# A minibinder against acylphosphatase

Target, a chordate acylphosphatase: MSYTSVDFEVHGRVQGVCFRMYTEDEARRLGVVGWVRNTRQGTVDGQVQGPTDKVRQMKQWLQYEGSPSSIIDYATFRNEKTISKPTQKGFFTRY

Starting minibinder, 94 residues: EEEYEEPESEEEREKNMKELMKLFRKVLEELKKEGKLSEKELKEMKEKMEKRPYFAFDVLDIDLEQYQEYLKLPEETLKQIIKEQAKIYLKALQ

Folding the sequences together gives this model.
């Protein structure tokens, strides 16, 4: 099974709308691991790791769906790479 | 000490988290009294509070640094913030 690791940052109305909580729920639903946090710049960033097709689905959610009250302007992805095994355990918010 | 905020001890953090959760529950009861929160919604939020140790942080959408700033606010100011964020969260449940 091929695993992917990617870092993300989501821009828009993404703070004050429970984005992190919904990100955890979607990550759990898809079976991906990693973390998410609010930044001082008003964005939401983090890391996703998992089966490549699940990471692709998570990227779609981060780009186009988000939490119900969010408005996503765009998302960026960095350091995308194939990995042999996830290095994160679970998916959680960094506070 | 008077000029700088010392880092919280683990014990002090736990105490402050319990106080924040207590205030959160009080605000939810007030919203129910005002007709802005149903009995079902109140029950659901209380259940989430029991399951998620950082639920108040998630609803307030804050990190540990912002939490420290929130502790400095007058109680009435913090209650109003909690009311507004709870309403946003409740809309997301629909």
């Amino acid at each position: 099974m091929s695993y992917t690791s990617v870092d993300f940052e989501v821009h828009g109305r993404v703070q004050g709308v429970c984005f992190r909580m919904y990100t955890e729920d979607e990550a759990r639903r898809l079976g991906v691991v990693g973390w998410v946090r609010n930044t001082r710049q008003g964005t939401v960033d983090g890391q996703v790791q998992g089966p490549t097709d699940k990471v692709r689905q998570m990227k779609q959610w981060l780009q186009y769906e988000g939490s119900p009250s969010s408005i996503i302007d765009y998302a960026t992805f960095r350091n995308e790479k194939t990995i042999s095994k996830p290095t994160q355990k679970g998916f959680f918010t960094r506070y | 000490e008077e000029e700088y905020e010392e880092p919280e001890s683990e014990e002090e953090r736990e105490k402050n988290m319990k106080e924040l959760m207590k205030l959160f529950r009080k605000v939810l009861e007030e919203l129910k009294k005002e007709g802005k929160l149903s009995e079902k919604e109140l029950k659901e939020m209380k259940e989430k509070m029991e399951k998620r140790p950082y639920f108040a942080f998630d609803v307030l959408d804050i990190d540990l640094e912002q939490y420290q700033e929130y502790l400095k606010l007058p109680e009435e100011t913090l209650k109003q913030i909690i009311k507004e964020q709870a309403k946003i969260y409740l809309k997301a449940l629909q």

The site spans a target helix bearing Arg20, Met21 and Glu24, the neighboring loop residues Gly16 and Cys18, the strand residue Asn38, and the C-terminal Tyr95. The binder meets it mainly with its third helix and the flanking loops. All structures here are computer models, and effects on binding are predicted by scoring them, not measured.

Each variant is compared with the template, the best design up to that point.

## The loop and helix near target Arg20 and Arg40

The first variant combines D63N and Y67Q. Binder Asp63, in the loop before helix 4, rests against target Tyr95, while Tyr67, within that helix, has no lasting contact. Predicted affinity is essentially unchanged, and the starting design remains the template. Asn63 keeps the packing and adds hydrogen bonds to target Arg20 and the Asn38 backbone, with no evident net benefit.

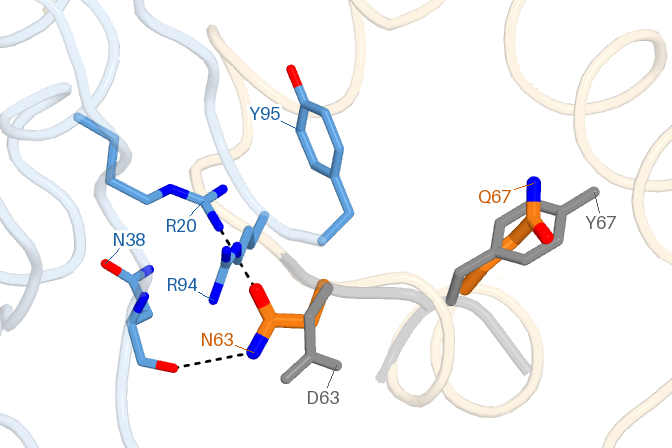
D63N and Y67Q with target Arg20, Asn38 and Tyr95, showing old side chains in gray, new ones in orange and target residues in blue. Throughout, dashed lines are the polar contacts of just the one model drawn; the text follows the consensus of the predictions, so the two can differ.

D63N alone replaces the same aspartate beside target Tyr95. The predicted effect is neutral. Asn63 forms the same hydrogen bonds, and new backbone bonds appear nearby, but binder Phe55 and Asp58 lose their packing on target Met21. The gains and losses may cancel.

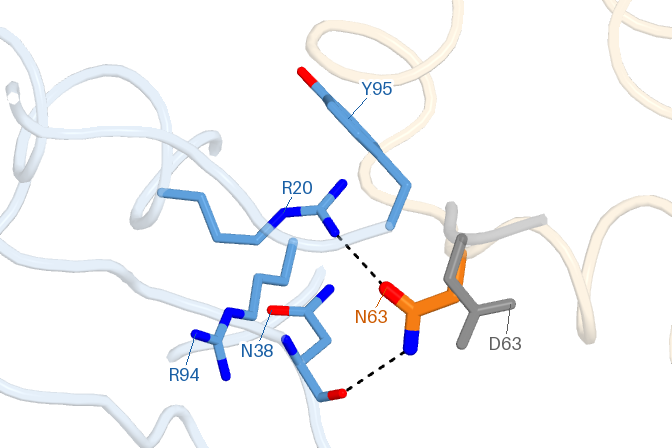
D63N beside target Arg20, Asn38, Arg94 and Tyr95.

Next come I62L and E65D. The backbone of binder loop residue Ile62 hydrogen-bonds to target Arg20, and Glu65 in helix 4 only grazes target Arg40. Predicted affinity rises, and this variant becomes the template. Leu62 retains the backbone bond, Asp65 forms a salt bridge with Arg40, and binder Asp63 gains one with Arg20. Better charge pairing is a plausible cause, although neither mutation is tested alone.

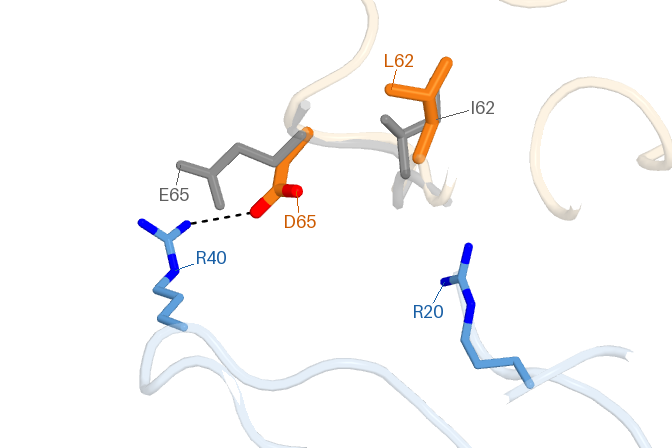
I62L and E65D with target Arg20 and Arg40.

## Around target Glu24, Met21 and Tyr95

R52L is paired with L90K. Binder Arg52, in the loop before helix 3, lies on target Met21 and forms salt bridges with Glu24 and Asp25, close to the like charge of Arg28. Binder Leu90 in helix 5 makes no persistent contact. The pair is strongly disfavored by the calculation, which finds no reliable bound arrangement. Removing the salt bridges probably hurts, though Lys90 could also disturb the binder's fold.

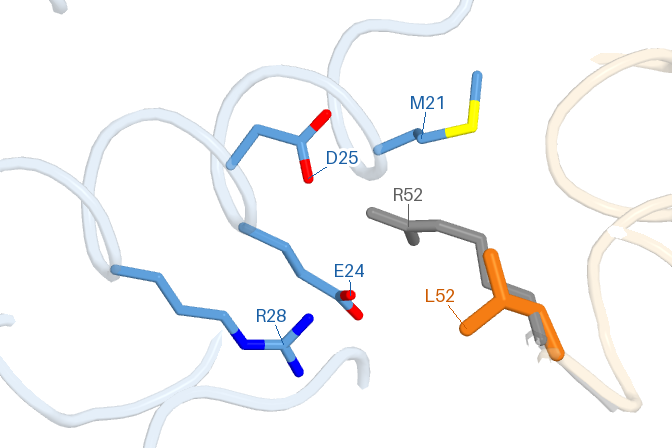
R52L laid onto the template's pose, near target Met21, Glu24, Asp25 and Arg28.

Y67Q alone alters a helix 4 residue with no stable hold on the target. Predicted affinity stays about level, so the template is retained. Gln67 likewise finds no steady partner.

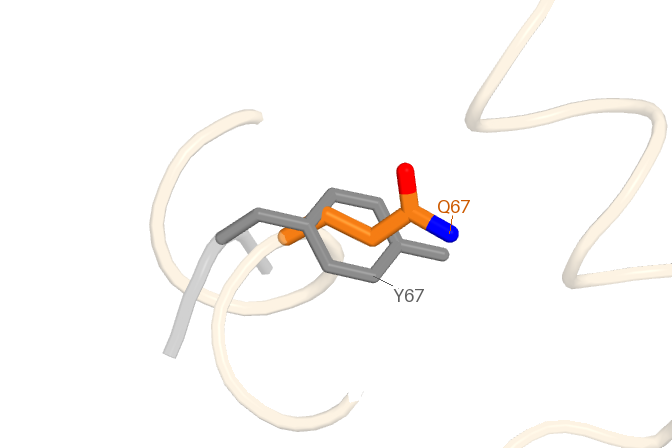
Y67Q, with no target residue near enough to be drawn.

F57W and L62V change binder residues whose backbones hydrogen-bond to target Arg20; Phe57, in helix 3, also leans on target Tyr95. The modelled interface deteriorates sharply, and the binder can no longer be placed with confidence. The larger indole may crowd Tyr95, or the β-branched valine may distort the backbone that receives Arg20.

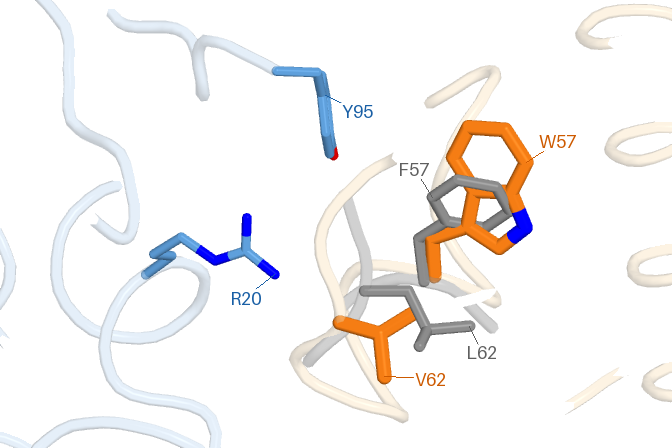
F57W and L62V with target Arg20 and Tyr95.

D58Y and D63K replace two binder aspartates. Asp58 in helix 3 packs against target Met21 and Tyr95 and hydrogen-bonds to the latter, while Asp63 pairs with target Arg20 and touches Tyr95. The predicted effect is strongly negative, with no dependable pose. Tyrosine may be too bulky at 58, and lysine would bring a positive charge close to Arg20.

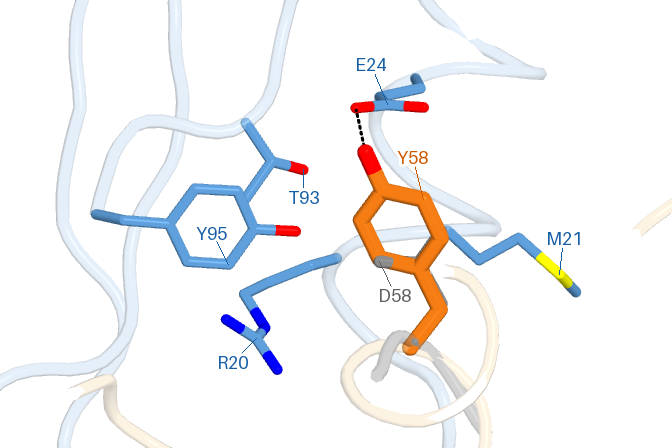
D58Y among target Arg20, Met21, Glu24 and Tyr95.

## Around target Asn38 and Gly16

D63N returns, now on a template where Asp63 has a salt bridge to target Arg20 as well as its Tyr95 contact. The calculation shows no clear preference, and the template stands. Asn63 trades the salt bridge for a hydrogen bond. Elsewhere, the backbone of binder Ala92 gains a bond to target Tyr22, perhaps offsetting the lost links from binder Arg52 to target Asp25 and from binder Gln85 to target Gly16.

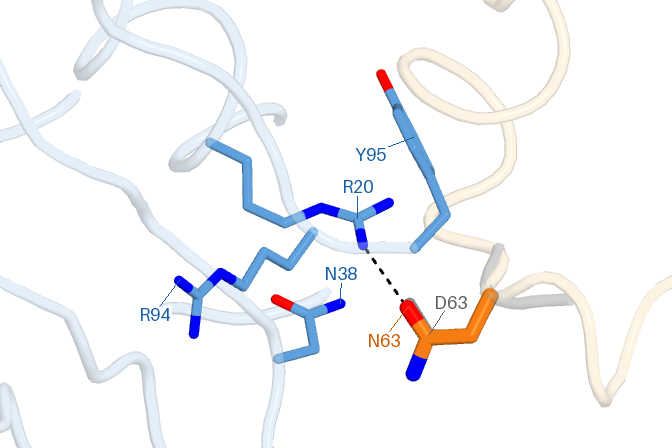
D63N with target Arg20, Asn38, Arg94 and Tyr95.

D63N and Y67Q are then combined on this template, again replacing the aspartate paired with target Arg20 and the unengaged tyrosine. Predicted affinity is higher, and both mutations are carried forward. The contacts resemble those of D63N alone, except that the Gln85 bond is not lost, and Gln67 remains without a partner. They do not clearly explain why the pair helps here when it is neutral on the starting design and each mutation is neutral singly.

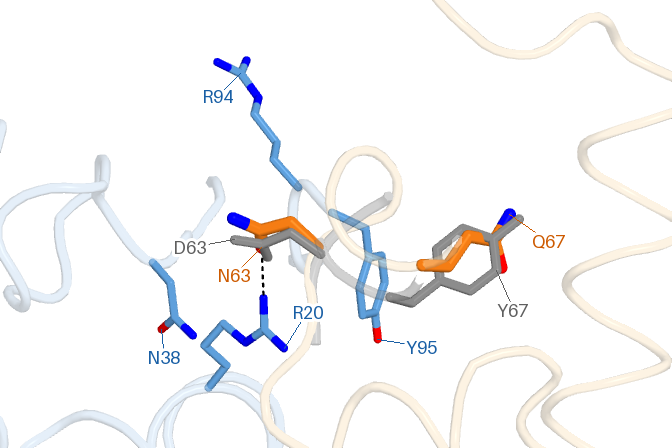
D63N and Y67Q with target Arg20, Asn38, Arg94 and Tyr95.

L62Y and N63M alter adjacent binder loop residues. Leu62 bonds to target Arg20 through its backbone, and Asn63 bonds to Arg20 while resting on target Tyr95. Predicted affinity falls steeply, and no trustworthy complex emerges. Methionine lacks the amide's hydrogen-bonding groups, and tyrosine may not fit the loop.

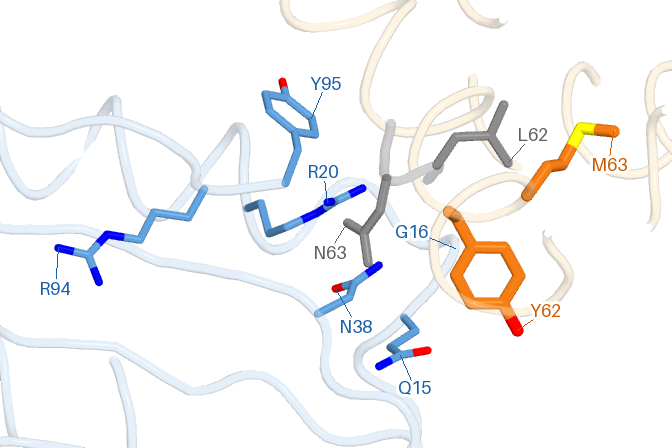
L62Y and N63M near target Gly16, Arg20, Asn38 and Tyr95.

Y54R accompanies I88V. Binder loop residue Tyr54 lies against target Tyr95, and Ile88 in helix 5 brushes target Gly16, Val17 and Ser69. The predicted effect is negative. Arg54 still reaches Tyr95, Val88 skims only Gly16, and binder Ala92 loses its bond to target Tyr22. Either the missing aromatic ring or the smaller side chain at 88 could loosen the fit.

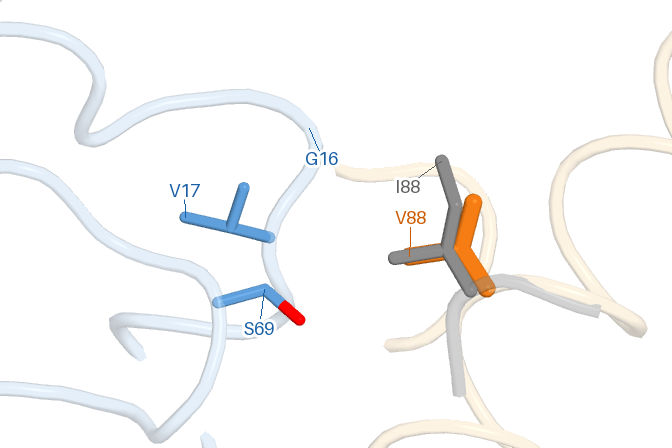
I88V with target Gly16, Val17 and Ser69.

D61G removes a side chain from the loop after helix 3. Binder Asp61 touches target Gln15 and Gly16, hydrogen-bonds to Asn38 and the Gly16 backbone, and forms a salt bridge with Arg20. The modelled interface improves greatly, giving a new template. Gly61 has just a backbone hydrogen bond to Asn38. Binder Lys48 now meets target Met21, binder Tyr89 leaves it, and the bond from binder Ala92 is lost.

The contacts alone do not account for the gain. Glycine may allow a backbone conformation that is strained with aspartate, or spare the cost of stripping water from a carboxylate.

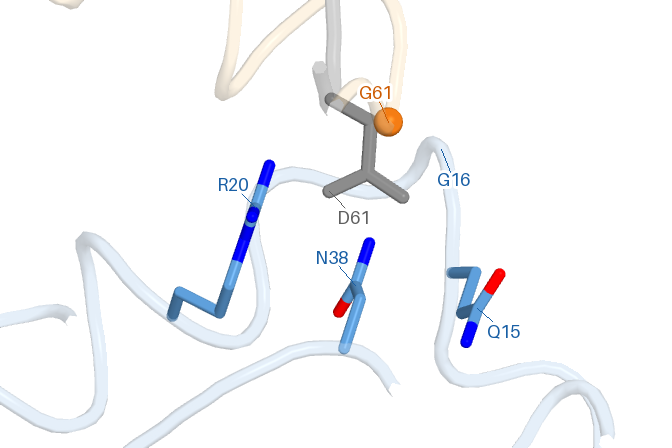
D61G with target Gln15, Gly16, Arg20 and Asn38.

## The binder surface against target Met21 and Tyr95

R52H and Y54F both lie in the loop before helix 3. Here binder Arg52 contacts target Met21 and pairs with Glu24, while Tyr54 touches target Tyr95. Predicted affinity is much lower. Both new residues preserve the packing, but the Glu24 salt bridge disappears and binder Lys48 leaves Met21. A new bridge from binder Asp58 to target Arg20 does not compensate. Losing the charge at 52 is a likely cause, though the Tyr54 hydroxyl may matter too.

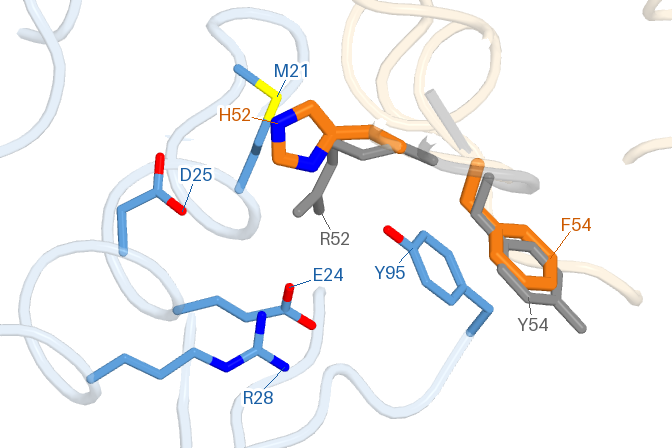
R52H and Y54F with target Met21, Glu24, Arg28 and Tyr95.

Y54R is next joined by L60T. Binder Tyr54 sits against target Tyr95, and Leu60 in helix 3 has only glancing contact with target Gly16. The calculation strongly disfavors this variant and leaves its placement uncertain. Since Arg54 allowed a bound pose earlier, suspicion falls on threonine, which may destabilize the helix, but the template also differs.

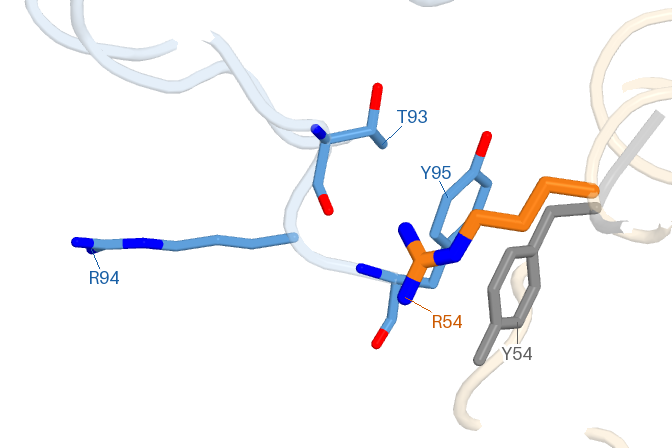
Y54R laid onto the template's pose, beside target Thr93, Arg94 and Tyr95.

D58N and L64Y both border target Tyr95. Binder Asp58 hydrogen-bonds to it and packs against it and Met21, while Leu64 touches it from helix 4. Predicted affinity falls sharply, with no well-defined binding mode. Lost charge at 58 or added bulk at 64 could be responsible.

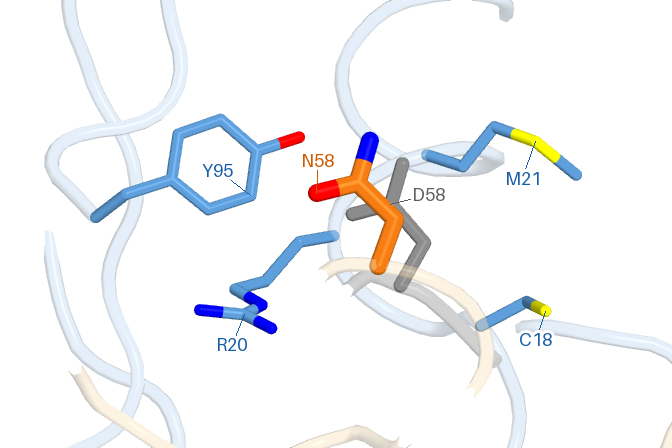
D58N laid onto the template's pose, among target Cys18, Arg20, Met21 and Tyr95.

L64Y alone isolates the change to the leucine against target Tyr95. The predicted effect is strongly negative, again without a credible pose. The space seems to suit leucine but not a larger ring. This mutation could explain the preceding result, so the effect of D58N remains unknown.

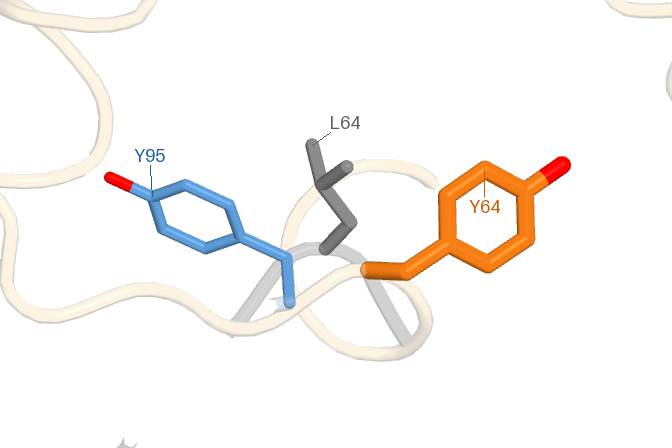
L64Y beside target Tyr95.

D58L places a nonpolar side chain where binder Asp58 contacts target Met21 and hydrogen-bonds to Tyr95. The modelled interface deteriorates severely, and the binder has no convincing position. Leucine branches like aspartate but cannot accept that hydrogen bond, suggesting that this position needs polarity as well as packing.

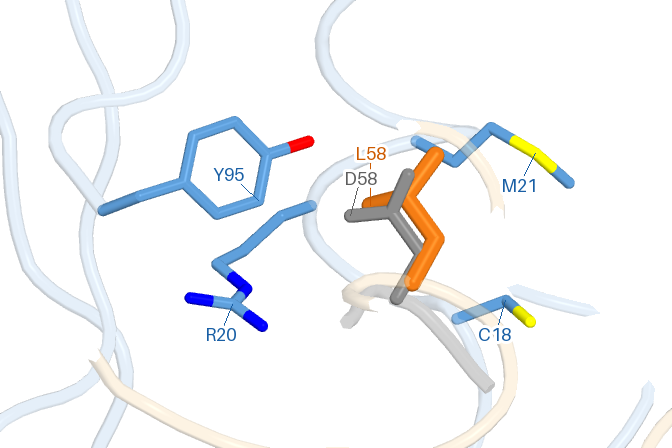
D58L laid onto the template's pose, among target Cys18, Arg20, Met21 and Tyr95.

## The interface as a whole

The best design carries D61G, I62L, D63N, E65D and Y67Q. Its interface is confidently modelled, and its predicted affinity is much higher than that of the start.

Final sequence: EEEYEEPESEEEREKNMKELMKLFRKVLEELKKEGKLSEKELKEMKEKMEKRPYFAFDVLGLNLDQQQEYLKLPEETLKQIIKEQAKIYLKALQ

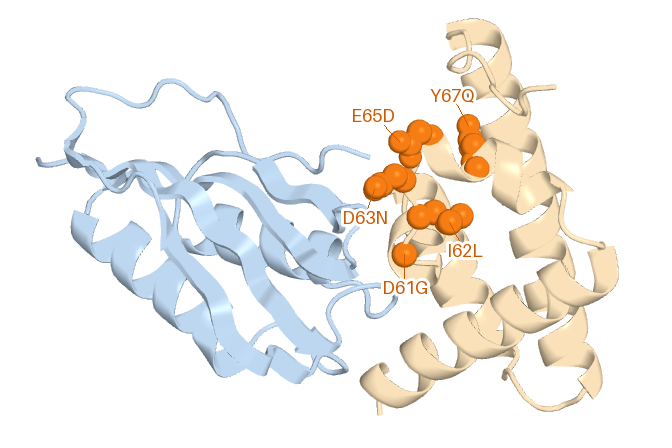
The final complex, with the target in pale blue, the binder in pale orange and the side chains that differ from the start as orange spheres.

The predictions favor a binder that surrounds target Tyr95 with Tyr54, Phe57, Asp58 and Leu64. Single mutations support a small polar residue, aspartate, over leucine at 58, and leucine over tyrosine at 64. Support for the aromatic residues at 54 and 57 comes only from paired changes.

Target Arg20 and Asn38 are best met by the binder backbone at 57, 61 and 62, together with Asn63. Glycine at 61 gives the clearest predicted gain, whereas Asn63 is favored only alongside Gln67, in a design already carrying Leu62 and Asp65. At the edges, the models favor complementary charges, with binder Arg52 facing target Glu24 and binder Asp65 facing target Arg40.

The calculations argue against enlarging the side chains at 57, 58, 62 or 64, placing lysine or methionine at 63, and removing the charge at 52, although most of these changes were assessed only in pairs.